Nanobody side chains against an HPt domain

How can a binder cover oily side chains when charged ones lie right beside them? That is the problem posed by this largely helical site on an HPt (histidine-containing phosphotransfer) domain-containing protein from Oligoflexales. The binder is a 124-residue nanobody, with three binding loops, CDR1 to CDR3, on a supporting framework. Every structure and every verdict on binding here is computed, not measured.

Target sequence: MSVAVRKEQFEDHPILDAAKLQSIKDLADGDDEFFSELTDLFFERAPLLLGEMQSSLSEADAGKFERSSHALKGTSGNLGAMKMMKICEELETMGRNNSLDGAQDLLDELQQIYPLTEKELKDHWL

Starting nanobody: QVKLEESGGGLVQAGGSLRLSCAASERIPGIQVTAWFRQAPGAEREFVAVIFSKSGRTYYADSVKGRFTISRDNAKVTVYLQMNNLKREDTAVYFCAVDAGRPSSSGDPFATYWGQGTQVTVSS

Numbering is sequential along each chain and follows no antibody scheme. Each trial makes one swap in the working design, the best-ranked nanobody so far.

Problem: In CDR2, Y59 lies against the target's D31, E33 and F34 and hydrogen-bonds to its E37. Is Y59L predicted to be harmful or helpful?

Solution: Harmful, apparently. The nanobody takes a different pose, with leucine against target L27, A28 and F34. Leucine has neither ring nor hydroxyl, which probably suits this partly acidic patch less well.

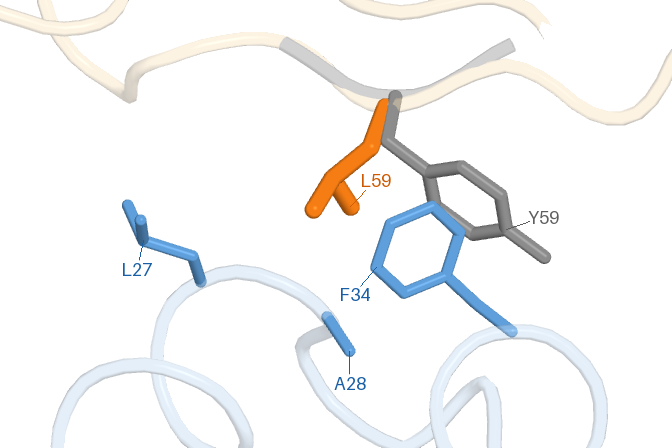
Y59L beside target L27, A28 and F34 (blue), with the old side chain gray, the new one orange and the old binder laid onto the new pose. In every panel, a dashed line is a polar contact in that particular model; the discussion ignores those that don't recur across predictions.

Problem: Q32 in CDR1 grazes target L41 and R45. Which better describes the modelled Q32R variant, a stronger binder than the working design or a weaker one?

Solution: A far weaker one, by prediction. No reliable pose emerges, so contacts cannot explain it, though repulsion from target R45 is plausible.

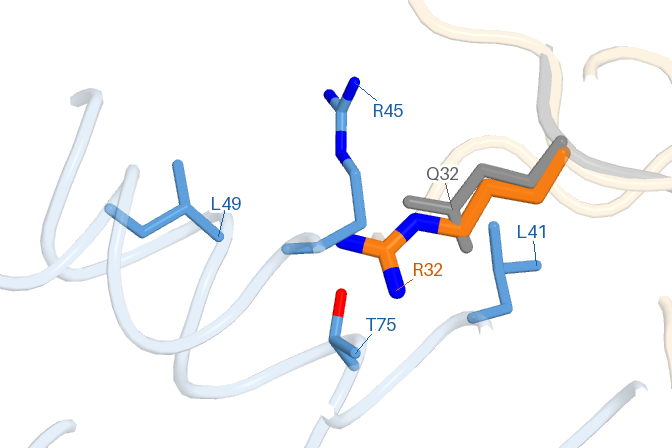
Q32R laid onto the earlier pose, with target L41, R45, L49 and T75.

Problem: F52 in CDR2 nestles among target F34, E37, L38 and L41. Does F52W undermine the working design's predicted binding?

Solution: Yes, severely. The variant cannot be placed on the target with confidence. Tryptophan's double ring may be too large for the space along this helix.

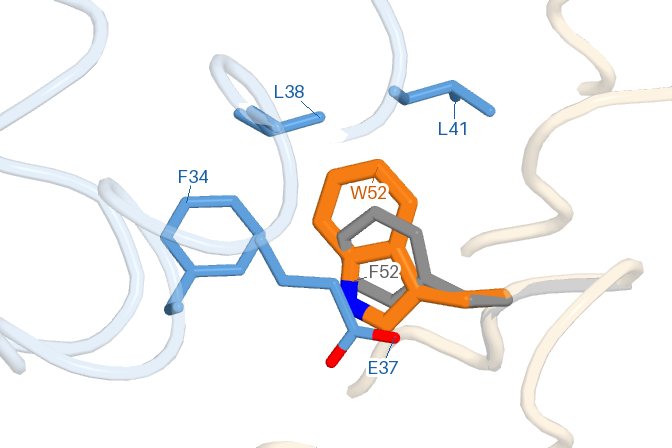
F52W superimposed on the earlier pose, with target F34, E37, L38 and L41.

Problem: Binder Q32 still only brushes target L41 and R45. Is the Q32Y variant computed to bind less well than the working design?

Solution: No, about as well, and glutamine stays. Tyrosine rests on both residues and hydrogen-bonds to R45, but the closer contact brings no clear advantage.

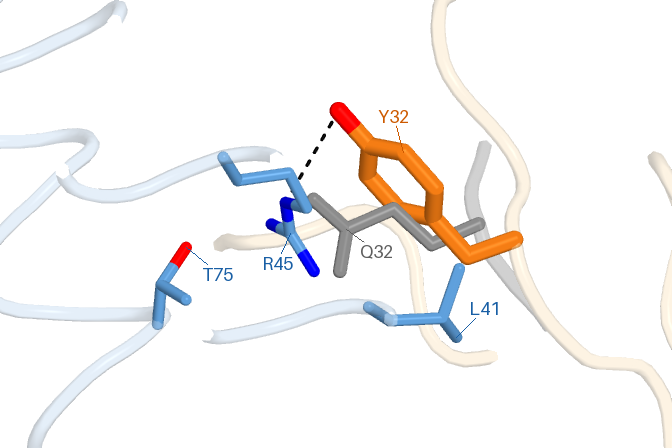
Q32Y with target L41, R45 and T75.

Problem: P103 in CDR3 sits against target H70 and G74. Would the P103G variant be expected to bind less well?

Solution: No, better, and the swap is kept. Glycine only skims target H70, A71 and G74. Elsewhere, binder Q32 gains a hydrogen bond to target R45, and binder R57 and K65 form salt bridges with target E33 and D29, respectively. Hydrogen bonds from binder D62 to target D29 and binder D99 to target N78 disappear. Removing proline's rigid ring may let the whole interface settle differently.

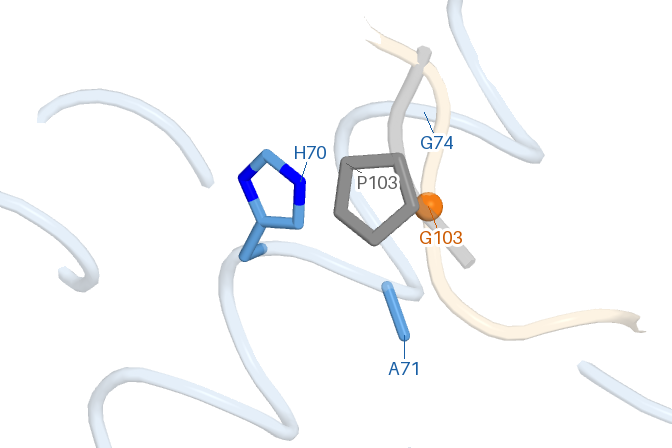
P103G with target H70, A71 and G74, the old binder overlaid on the new pose.

Problem: P109 in CDR3 lightly touches target L27 and N78. Is P109L harmful or helpful in the prediction?

Solution: Helpful, apparently, and it joins the working design. Leucine presses against target N78, and binder R102 gains a salt bridge to target E52, while binder R57 and F110 ease off target E37 and L27, respectively. The longer side chain probably fills space that proline leaves open.

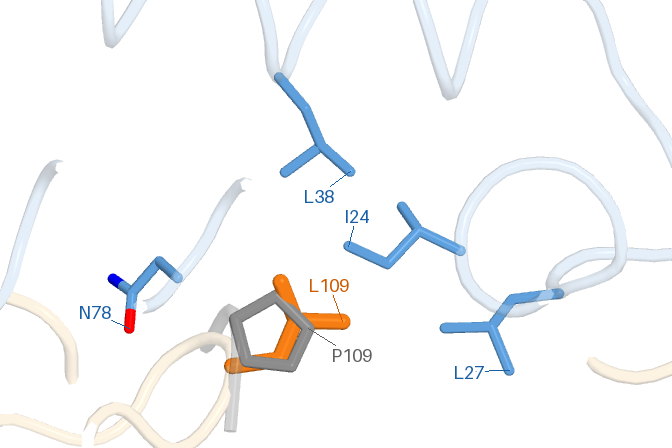
P109L with target I24, L27, L38 and N78.

Problem: F110 in CDR3 now covers target F34 and L38. Is the F110Y variant a stronger or a weaker predicted binder?

Solution: A weaker one. The pose shifts, taking tyrosine to target R45 and L49 and binder L109 from target N78 to L48. New polar contacts elsewhere do not compensate. The added hydroxyl is probably costly to bury in the original oily patch.

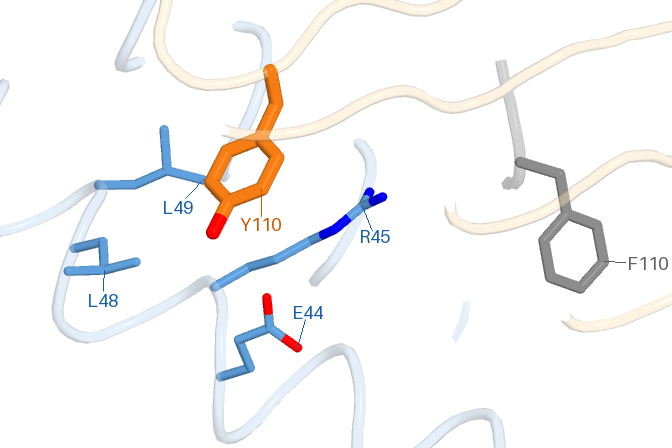
F110Y with target E44, R45, L48 and L49, the old binder laid onto the new pose.

Problem: G101 in CDR3 just reaches target R45. Does G101I undermine the modelled binding?

Solution: Yes, greatly. In a different pose, isoleucine meets target I24, F34 and L38, with a backbone hydrogen bond to N78. The earlier arrangement may need glycine's small size or backbone freedom.

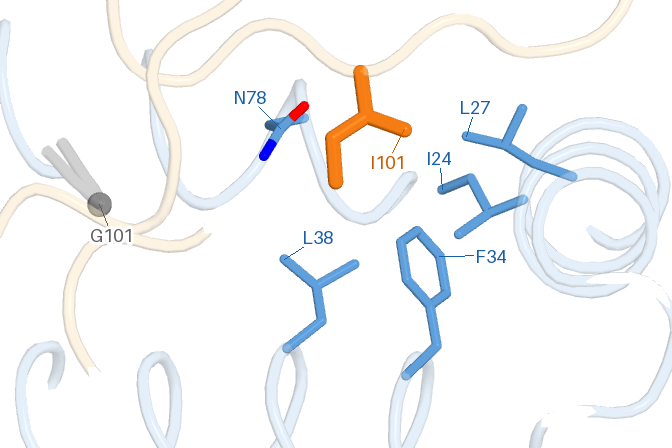
G101I with target I24, L27, F34, L38 and N78, the old binder overlaid on the new pose.

Problem: R102 in CDR3 forms a salt bridge with target E52 and leans on A71. Does the R102S variant bind less well in the prediction?

Solution: No, about as well, and arginine stays. Serine keeps the A71 contact without the salt bridge, suggesting that the bridge contributes little.

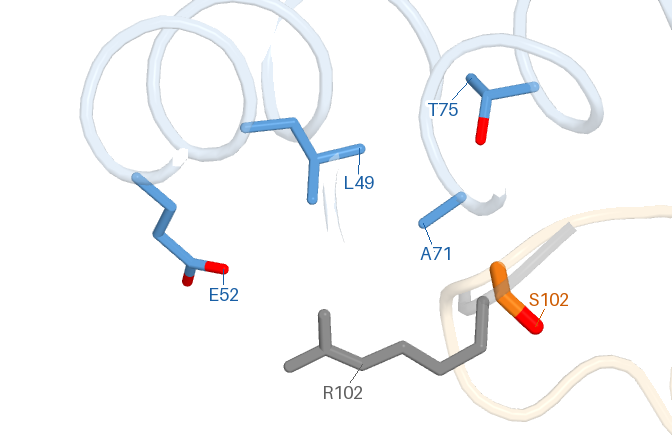
R102S with target L49, E52, A71 and T75.

Problem: T112 in CDR3 has no consistent contact with the target. Would the T112D variant be expected to bind less well?

Solution: No, better, and it is carried forward. Aspartate makes no consistent contact either. Binder G103 gains a backbone hydrogen bond to target H70, while binder F52 leaves target L41 and binder R102 loses its bridge to target E52. The contacts do not clearly explain the gain, which may come indirectly from loop shape.

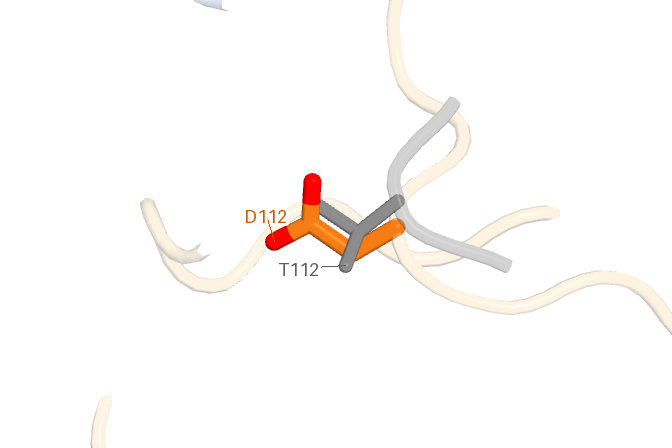
T112D, with no target residue near enough to draw.

Problem: S105 in CDR3 grazes target H70. Is S105Q computed to be harmful or helpful?

Solution: Neither, apparently, so serine remains. Glutamine touches H70 just as lightly, perhaps because its extra length extends into solvent.

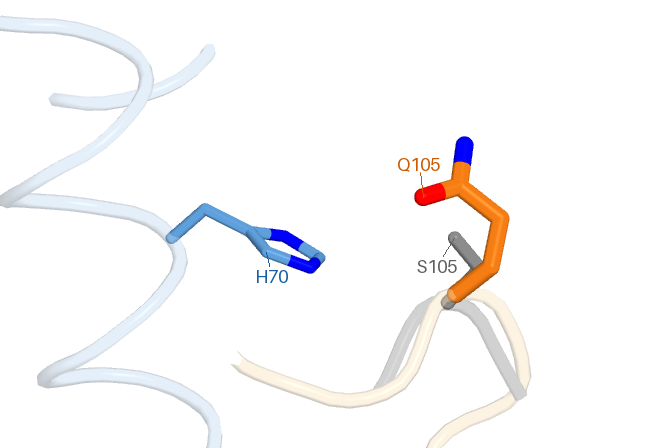
S105Q with target H70.

Problem: Binder R102 now only brushes target H70 and A71. Which better describes the R102P variant, a stronger predicted binder or a weaker one?

Solution: A much weaker one. Proline lies against target R45 and L49. Binder F52 and S105 settle onto target L41 and H70, respectively, but binder G103 loses its hydrogen bond to H70. Proline's restricted backbone probably reshapes the loop.

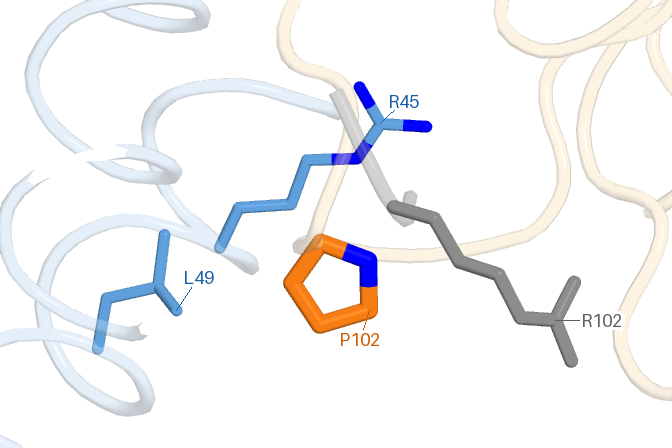
R102P with target R45 and L49, the old binder superimposed on the new pose.

Problem: Binder Y59 rests on target D31, E33, F34 and E37, still hydrogen-bonding to E37. Does Y59W undermine what the working design is predicted to do well?

Solution: Yes, it does. Tryptophan keeps those neighbours and adds target A28, which framework residue F47 of the binder gives up. Its hydrogen bond goes to D31 instead. Leucine also lacks the bond to E37, suggesting that tyrosine's hydroxyl matters.

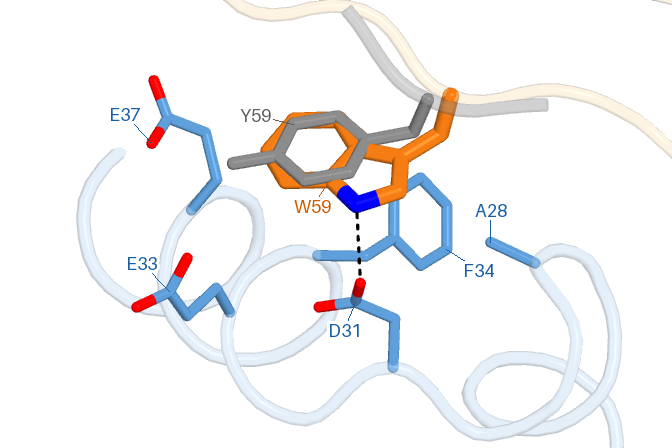
Y59W with target A28, D31, E33, F34 and E37.

Problem: D99 in CDR3 forms a salt bridge with target R45. Is the D99Y variant modelled to bind less well?

Solution: Yes, far less well. Tyrosine hydrogen-bonds to target T75, and binder R57 gains a salt bridge to target E37. Target R45, however, loses both the aspartate and its hydrogen bond from binder Q32, which probably accounts for the drop.

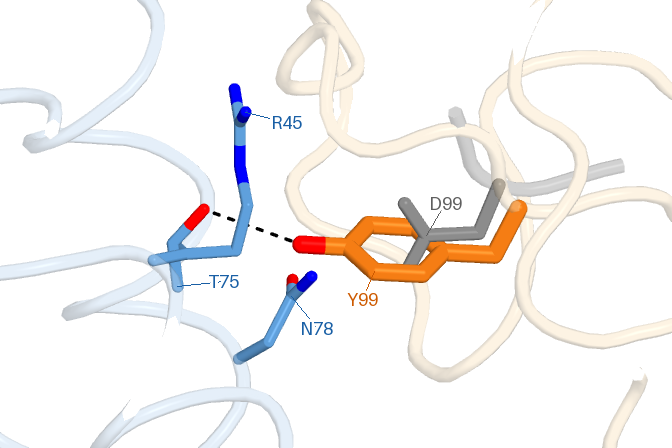
D99Y with target R45, T75 and N78.

Problem: Binder R102 remains in glancing contact with target H70 and A71. Would the R102M variant be predicted to bind less well?

Solution: Yes, less well. Methionine skims the same residues, while binder L109 comes away from target N78. Since serine is tolerated in an earlier working design, lost charge alone is a doubtful explanation, and the cause remains unclear.

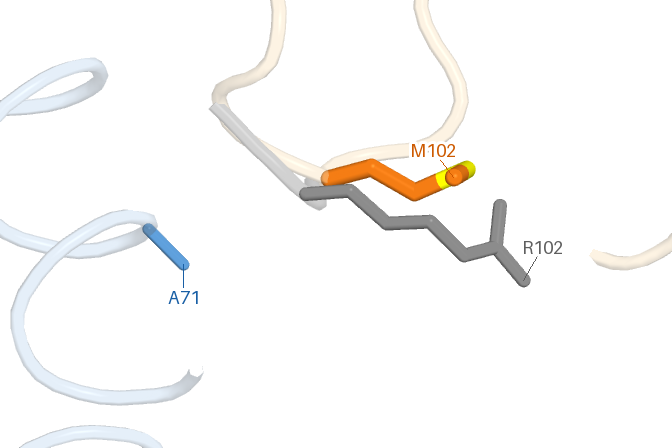
R102M with target A71.

Problem: Binder L109 sits against target L38 and N78. Is L109F expected to be harmful or helpful?

Solution: Neither, apparently, and leucine stays. Phenylalanine covers target L27, F34 and L38, while binder F110 moves from target F34 to N78 and L79. The hydrophobic neighbours seem to trade duties without net gain.

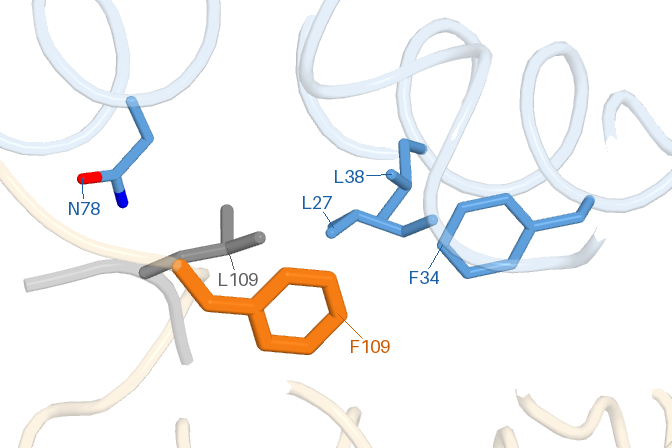
L109F with target L27, F34, L38 and N78.

Problem: Binder F52 now rests on target F34 and E37. Is the F52M variant modelled as a stronger binder or a weaker one?

Solution: A far weaker one. Methionine keeps E37 but loses F34, although binder R57 and L109 gain contact with target E33 and I24, respectively. With tryptophan also faring badly, the position seems to need phenylalanine's size and flat shape.

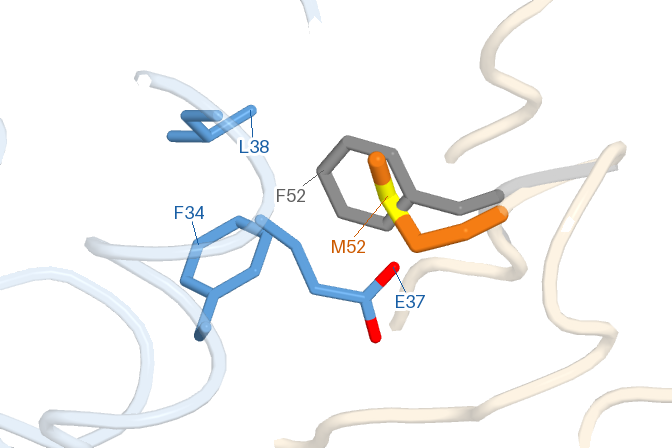
F52M with target F34, E37 and L38.

The best design in the series carries P103G, P109L and T112D. Its predicted binding ranks far above the start's, and its interface is modelled with confidence.

Final nanobody: QVKLEESGGGLVQAGGSLRLSCAASERIPGIQVTAWFRQAPGAEREFVAVIFSKSGRTYYADSVKGRFTISRDNAKVTVYLQMNNLKREDTAVYFCAVDAGRGSSSGDLFADYWGQGTQVTVSS

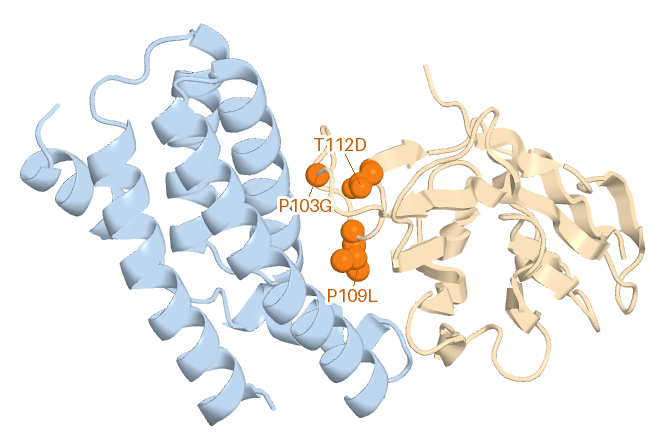
The whole final complex, with the target pale blue, the binder pale orange and the side chains that differ from the start as orange spheres.

What does this target want from a binder? The predictions favor hydrophobic cover over target F34 and L38, with phenylalanine at binder positions 52 and 110 and leucine or phenylalanine at 109. Around that patch they favor polar partners for the target's charges: binder Y59 and S55 for target E37, and binder D99 and Q32 for target R45, with tyrosine also acceptable at 32. Binder R57 and K65 pair with target E33 and D29, though these two, like S55, are never swapped.

In CDR3, the predictions favor glycine at 101 and 103 and aspartate at 112, while 105 accepts serine or glutamine. Among binder swaps, they disfavor arginine at 32, tryptophan or methionine at 52, leucine or tryptophan at 59, tyrosine at 99 or 110, isoleucine at 101, and proline or methionine at 102. Fit and loop shape appear to matter more than added bulk or contact.